Target, a Fis family transcriptional regulator from an unclassified Caballeronia (possibly a single domain): MAVSKKQSSSGRKPIRNRQNKRLYLPLSNEHASQLNRQARIAFESIRTGRGDRAALLQMSSIVLLCEFPTEDGHGLLPLSLLQEARRRMARVMAAGSADETCEYARRLIDQLNEIVNEYDRQMRETRLHTIVAAFDKVDCMLVARKRSLARTRRLTIRLSDGL

Starting design, a 93-residue minibinder: MSLYEELKELFEEFKSLVEKAKEAVEDSEEDEDEVELKLFVFLAQMNISESQLEKLKRILESNGDGDEESKELLEKMKEIKEEFKEIFRKFFS

Computed backbone of the complex, before any changes:
Amino acid sequence: MAVSKKQSSSGRKPIRNRQNKRLYLPLSNEHASQLNRQARIAFESIRTGRGDRAALLQMSSIVLLCEFPTEDGHGLLPLSLLQEARRRMARVMAAGSADETCEYARRLIDQLNEIVNEYDRQMRETRLHTIVAAFDKVDCMLVARKRSLARTRRLTIRLSDGL
Amino acid sequence: MSLYEELKELFEEFKSLVEKAKEAVEDSEEDEDEVELKLFVFLAQMNISESQLEKLKRILESNGDGDEESKELLEKMKEIKEEFKEIFRKFFS
Repeated sequence: MAVSKKQSSSGRKPIRNRQNKRLYLPLSNEHASQLNRQARIAFESIRTGRGDRAALLQMSSIVLLCEFPTEDGHGLLPLSLLQEARRRMARVMAAGSADETCEYARRLIDQLNEIVNEYDRQMRETRLHTIVAAFDKVDCMLVARKRSLARTRRLTIRLSDGL
Repeated sequence: MSLYEELKELFEEFKSLVEKAKEAVEDSEEDEDEVELKLFVFLAQMNISESQLEKLKRILESNGDGDEESKELLEKMKEIKEEFKEIFRKFFS
């Protein structure tokens, strides 16, 4: 009886060793490009004054995802720039802007542009284990985000059904 | 889950964020940079919760008539949101 032809390559190093070595390599180009596209979309909506609360949350995550690896020595931007941008974002979010045409301060927009460029560089160049640690830290700090997304889903369904 | 239960769950989340923000600002043992980071995270979470409140308000409006308990809760949520803003205004002034 013939043995399965799905036997994978022989003679390769154990999978455990290859997976450990992947942690010292950056994200795949495809995955990094997807993250960059999402970041650029959020930034453009904020820059043009069309940013909604989801875009602000995405940008908040991006600022933190740059800040944590930079604290660990993997950043090209000054940590103070990242922290200043975070403070400016906090003021914008807390003030709730009374301006109907809502424009973010020119200075914050310039900083966010630099941060999005640095985010793209970090996602492409920083070792995977560092990026994963930053994502985990952001996820832990925003733990209510998962509950909030579930609620958003429930409410969206009700809007579709009840109308 | 009823619309009122959704609204009350959201109200409790607003209250929790305000309490966490107060604790962070009042903790004299904590480094100011760490407090700023926590407040930033709480603001981001409140931003999402406000988006959910906007959706819920639209659902309540399409039903034509929110009951009195829901209207009262919405007013309490306005007060909680103002309290939240005041914490940040004082801290960042």

The site was largely helical, with nonpolar target residues such as Leu57, Leu64, Ala90, Met93 and Met141 flanked by Arg53, Arg86 and Arg87. The binder met it mainly through helix 2, while helix 1 lay against the target's Arg151 to Arg158 stretch. All structures and changes in binding described here were computed, not measured. Each design was compared with the incumbent, the best design up to that point.

M1P was predicted to destabilize the complex. The binder's N-terminal Met1 had made a backbone hydrogen bond to target Arg158. Proline constrains the backbone, but the variant gave no reliable pose, so the cause remained uncertain.

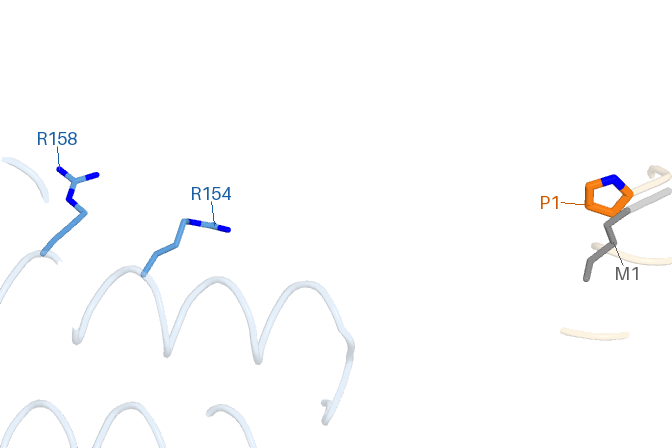
M1P near target Arg154 and Arg158, with the old side chain gray, the new one orange and target residues blue. Throughout, dashed lines are the polar contacts of just the one model drawn; the description keeps to bonds found in a majority of the models.

E50L, in helix 2, was predicted to stabilize the complex and became the incumbent. Glu50 had both packed against target Arg53 and formed a salt bridge with it; leucine retained only the packing. Nonpolar contact with the arginine's aliphatic stem apparently sufficed in this background. Binder Glu9 also stopped packing against target Arg151.

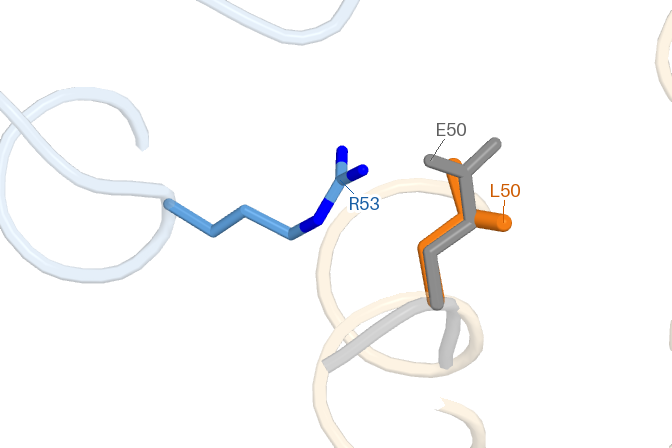
E50L beside target Arg53.

With E36S, the prediction was a less stable complex. Glu36, in helix 2, had lain against target Arg87 and paired with its charge, whereas serine made only a hydrogen bond to target Arg86. The short, neutral side chain probably could not replace that combination of reach and charge.

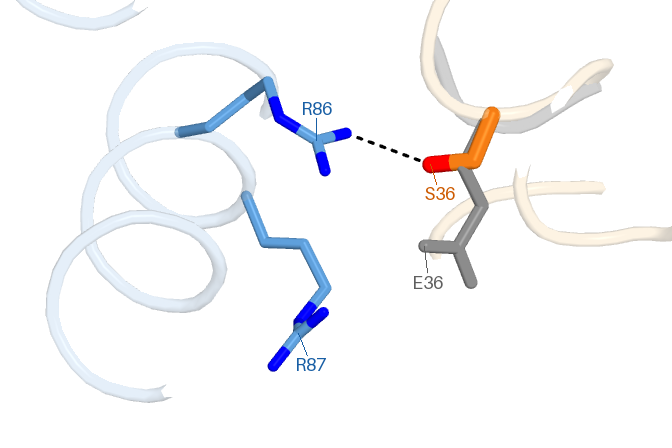
E36S with target Arg86 and Arg87.

E36D/E54D was also predicted to be destabilizing. Both substitutions shortened an acidic side chain in helix 2. Asp36 kept the salt bridge to target Arg87 but lost the packing, and Asp54 lacked the bridge that Glu54 had made to target Arg53. Binder Glu6 and Glu9 also lost their pairing with target Arg154, although Glu6 gained one with Arg158. Reduced reach was a plausible cause, but neither substitution was tested alone.

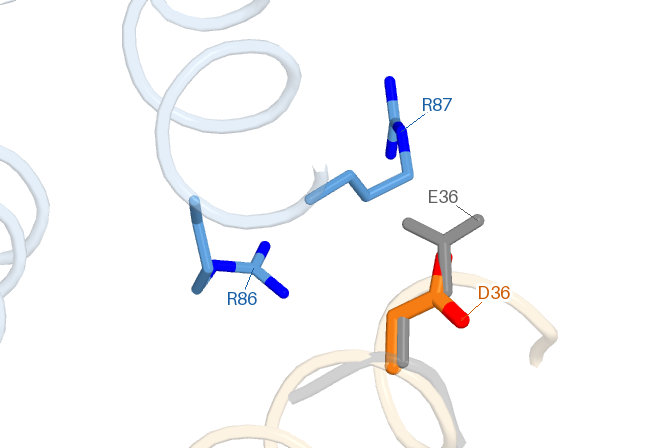
E36D with target Arg86 and Arg87.

E32K/S49V was predicted to stabilize the complex greatly and was carried forward. Neither helix 2 position made steady contact with the target before or after. Elsewhere, binder Gln45 gained hydrogen bonds to the backbone of target Val143 and Ala144, and binder Glu6 paired with target Arg151, while the end of helix 2 lost packing against target Leu155 and Leu159. The effect was presumably indirect and could not be assigned to either substitution.

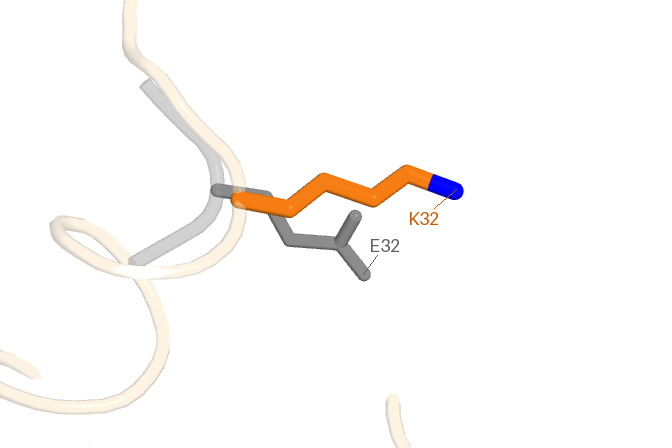
E32K, with no target residue close enough to be drawn.

The complex was predicted to lose stability with K55E. Late in helix 2, Lys55 had only grazed target Thr152, and glutamate made similarly marginal contact with target Leu155 and Leu159. These contacts explained little, although the variant also lost the Glu6 bridge to target Arg151 and the Gln45 contacts with target Leu142 and Val143.

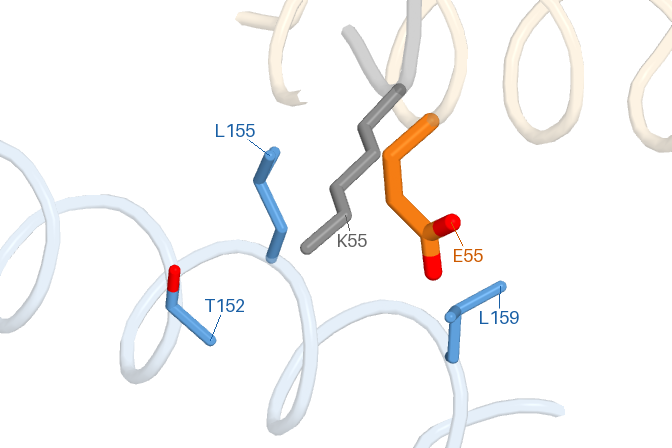
K55E near target Thr152, Leu155 and Leu159.

L10F, in helix 1, brought a large predicted destabilization. Leu10 had packed against target Arg151, whereas phenylalanine met target Ser148 in a shifted pose. Binder Glu6 and Glu9 lost their salt bridges to target Arg154, and binder Leu3 left target Arg158. The bulkier ring may have displaced the helix, at a cost that new packing by binder Asn47 and Gln52 did not repay.

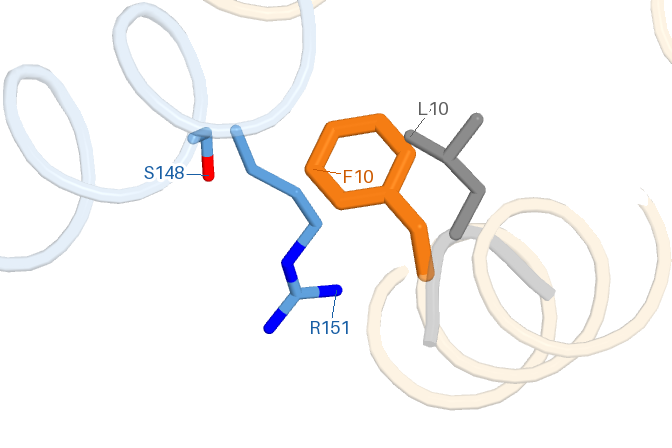
L10F with target Ser148 and Arg151.

N47V was predicted to destabilize the complex. Asn47, midway along helix 2, had packed against target Arg53 and hydrogen-bonded to both its side chain and its backbone. Valine extended the packing to target Leu57 and Met93 but could make no such bonds, and binder Gln45 lost its links to target Val143 and Ala144. The amide therefore appeared more useful here than added nonpolar contact.

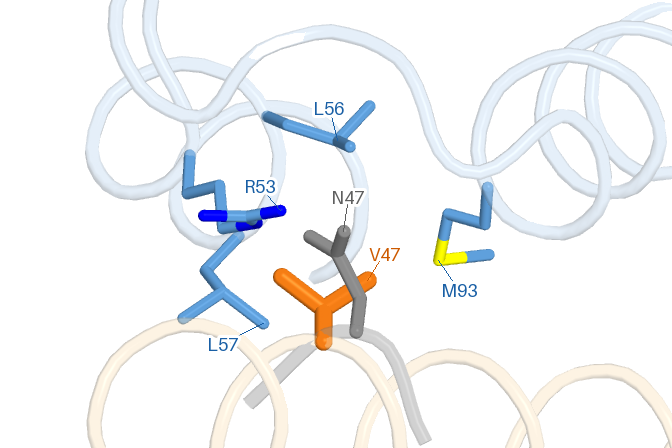
N47V among target Arg53, Leu56, Leu57 and Met93.

For K55E/L56Q, the predicted destabilization was large. Glu55 had no persistent target contact, and at the neighboring position a faint contact from leucine to target Leu155 gave way to an equally faint one from glutamine to target Leu159. The pose shifted, and binder Gln45 lost its hydrogen bonds to the backbone of target Met141 and Val143. Since K55E alone had cost less, L56Q probably added to the penalty, perhaps by disturbing the binder's own packing.

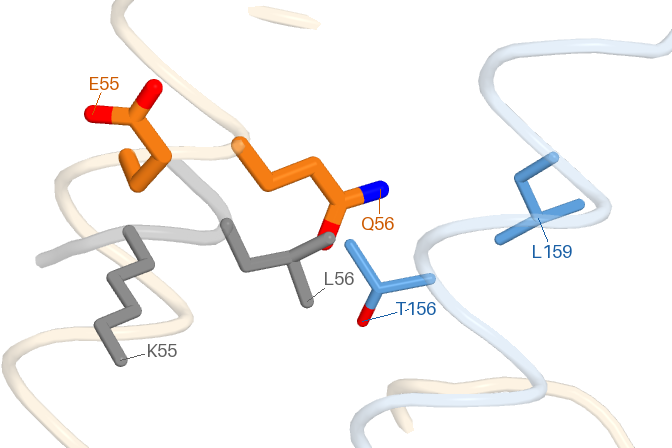
K55E/L56Q near target Thr156 and Leu159, with the old binder laid onto the new pose.

E9V/F40L was likewise predicted to destabilize the complex greatly. Glu9, in helix 1, had formed salt bridges with target Arg151 and Arg154. Phe40, in helix 2, had packed among target Ser60, Leu64, Arg86, Ala90 and Met93. Valine removed the charge and leucine offered less surface to fill the pocket, but no dependable pose emerged, and the two effects could not be separated.

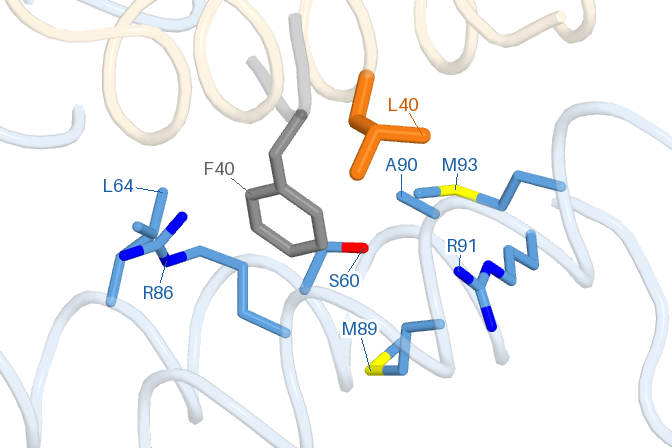
F40L among target Ser60, Leu64, Arg86, Ala90 and Met93, with the variant laid onto the earlier design's pose.

A gain in stability was predicted for L43A, which became the incumbent. Leu43, in helix 2, had covered target Ala90, Met93 and Ala94; alanine touched only Met93. Binder Ala44 now also packed against Met93, and binder Asn47 reached target Leu57 and hydrogen-bonded to the Met93 backbone. Removing bulk may have let the helix sit closer. The gain came despite loss of the Glu6 bridge to target Arg151 and the Gln45 bonds to target Val143 and Ala144, suggesting that these were dispensable.

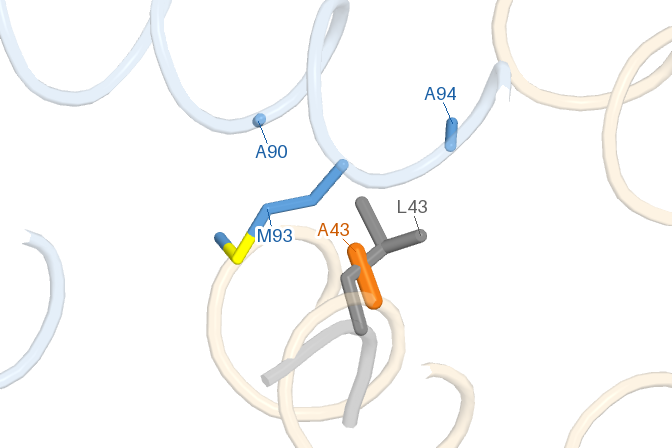
L43A against target Ala90, Met93 and Ala94.

D33N/A44V left predicted stability essentially unchanged and was not retained. In helix 2, Asn33 hydrogen-bonded to target Arg86, which Asp33 had scarcely reached, and Val44 added target Leu57 and Leu142 to the Met93 contact of Ala44. The extra contacts brought no net benefit, although opposing effects of the two substitutions could not be excluded.

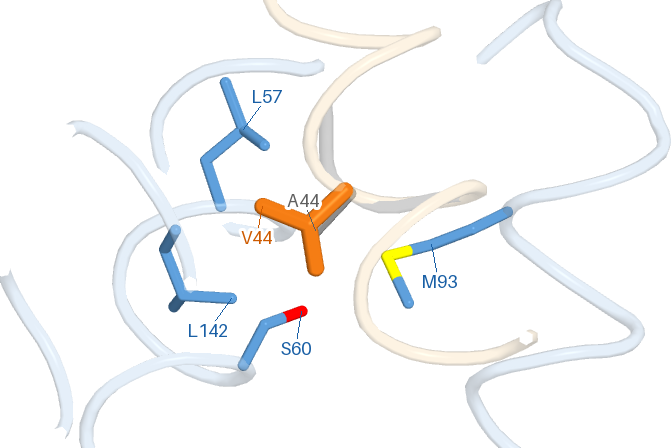
A44V among target Leu57, Ser60, Met93 and Leu142, with the old binder laid onto the new pose.

F40Y was predicted to destabilize the complex severely. In the incumbent, Phe40 occupied the pocket formed by target Ser60, Leu64, Arg86, Met89, Ala90 and Met93. Tyrosine added only a hydroxyl, yet the variant could not be placed with confidence. The largely nonpolar pocket may have lacked room for that group or a suitable partner for it.

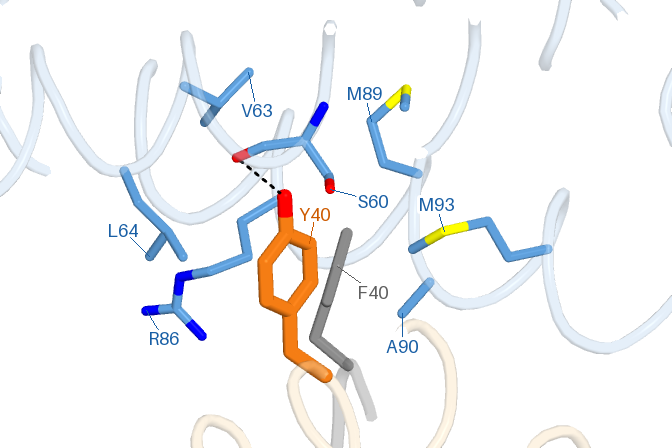
F40Y among target Ser60, Val63, Leu64, Arg86, Met89, Ala90 and Met93.

L50I lowered the predicted stability of the complex. Both isomers packed against target Arg53, but binder Asn47 gave up its contacts with target Leu57 and Met93 and bonded to the Arg53 backbone instead. Branching at the beta carbon may have suited this helical position less well; the direct contact offered no explanation.

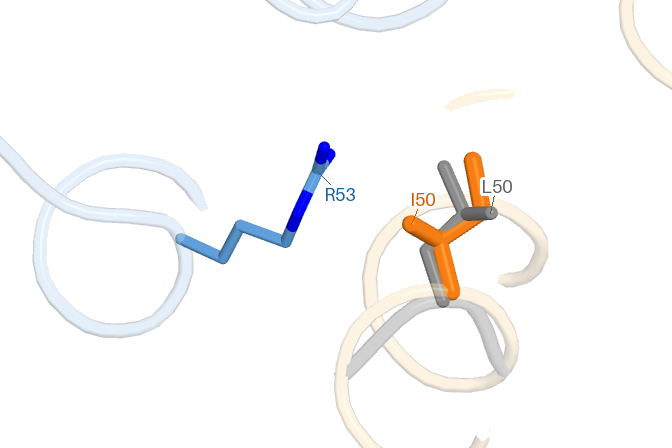
L50I beside target Arg53, with the old binder laid onto the new pose.

The reversion L50E was predicted to be about neutral, and the incumbent stood. Glutamate kept the packing against target Arg53 and restored the salt bridge, while binder Ser51 and Glu54 also packed against that arginine. Binder Asn47 again lost target Leu57 and Met93, so this shift alone could not explain the L50I result. Leucine's earlier advantage evidently depended on the surrounding sequence.

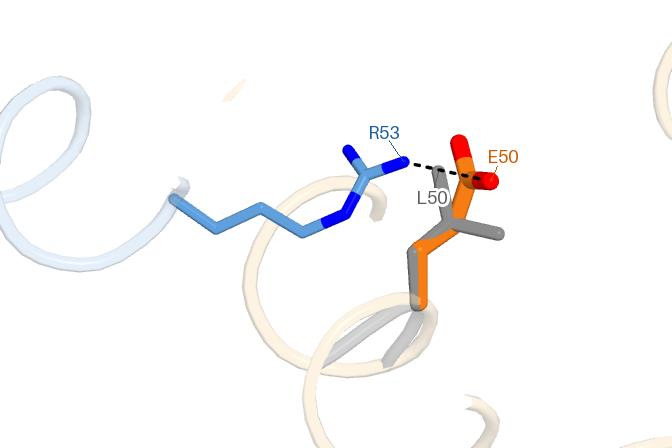
L50E beside target Arg53, with the old binder laid onto the new pose.

The best design overall carried E32K/L43A/S49V/E50L and was predicted to form a far more stable complex than the starting design: MSLYEELKELFEEFKSLVEKAKEAVEDSEEDKDEVELKLFVFAAQMNIVLSQLEKLKRILESNGDGDEESKELLEKMKEIKEEFKEIFRKFFS

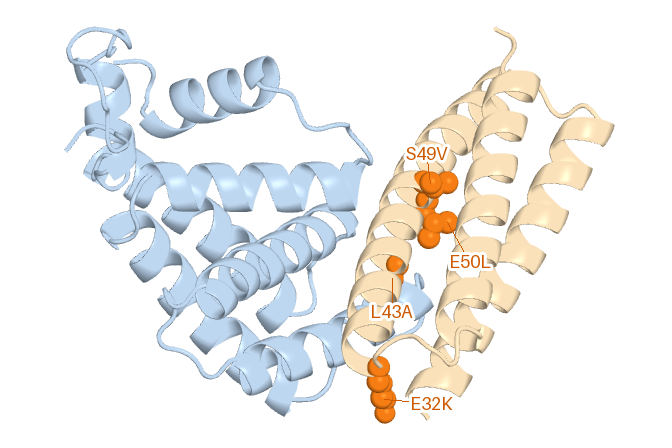
The final complex, with the target pale blue, the binder pale orange and side chains that differ from the start as orange spheres.

Its confidently modelled interface centered on helix 2, supported in helix 3 by Phe84, Lys85, Phe88 and Phe92 along the target's Arg87 to Ala95 surface. The predictions favored phenylalanine at binder position 40, in the pocket around target Leu64 and Met93, and a small side chain at 43. Binder Leu37, Val41 and Ile48 supplied further nonpolar packing, and Gln45 bonded to the target Met141 backbone, although none of these was varied.

At the edges, the predictions favored glutamate at 36 for target Arg87 and a hydrogen-bonding asparagine at 47 for target Arg53, which also paired with binder Glu54. Position 50 accepted leucine or glutamate in the final background. Lys32 and Val49 were favored as a pair without steady target contact. The predictions disfavored tyrosine at 40, serine at 36, valine at 47, isoleucine at 50, glutamate at 55, phenylalanine at 10, proline at 1 and joint shortening of Glu36 and Glu54. Overall, this target appeared to reward a closely fitted nonpolar helix face bordered by polar side chains able to reach its arginines.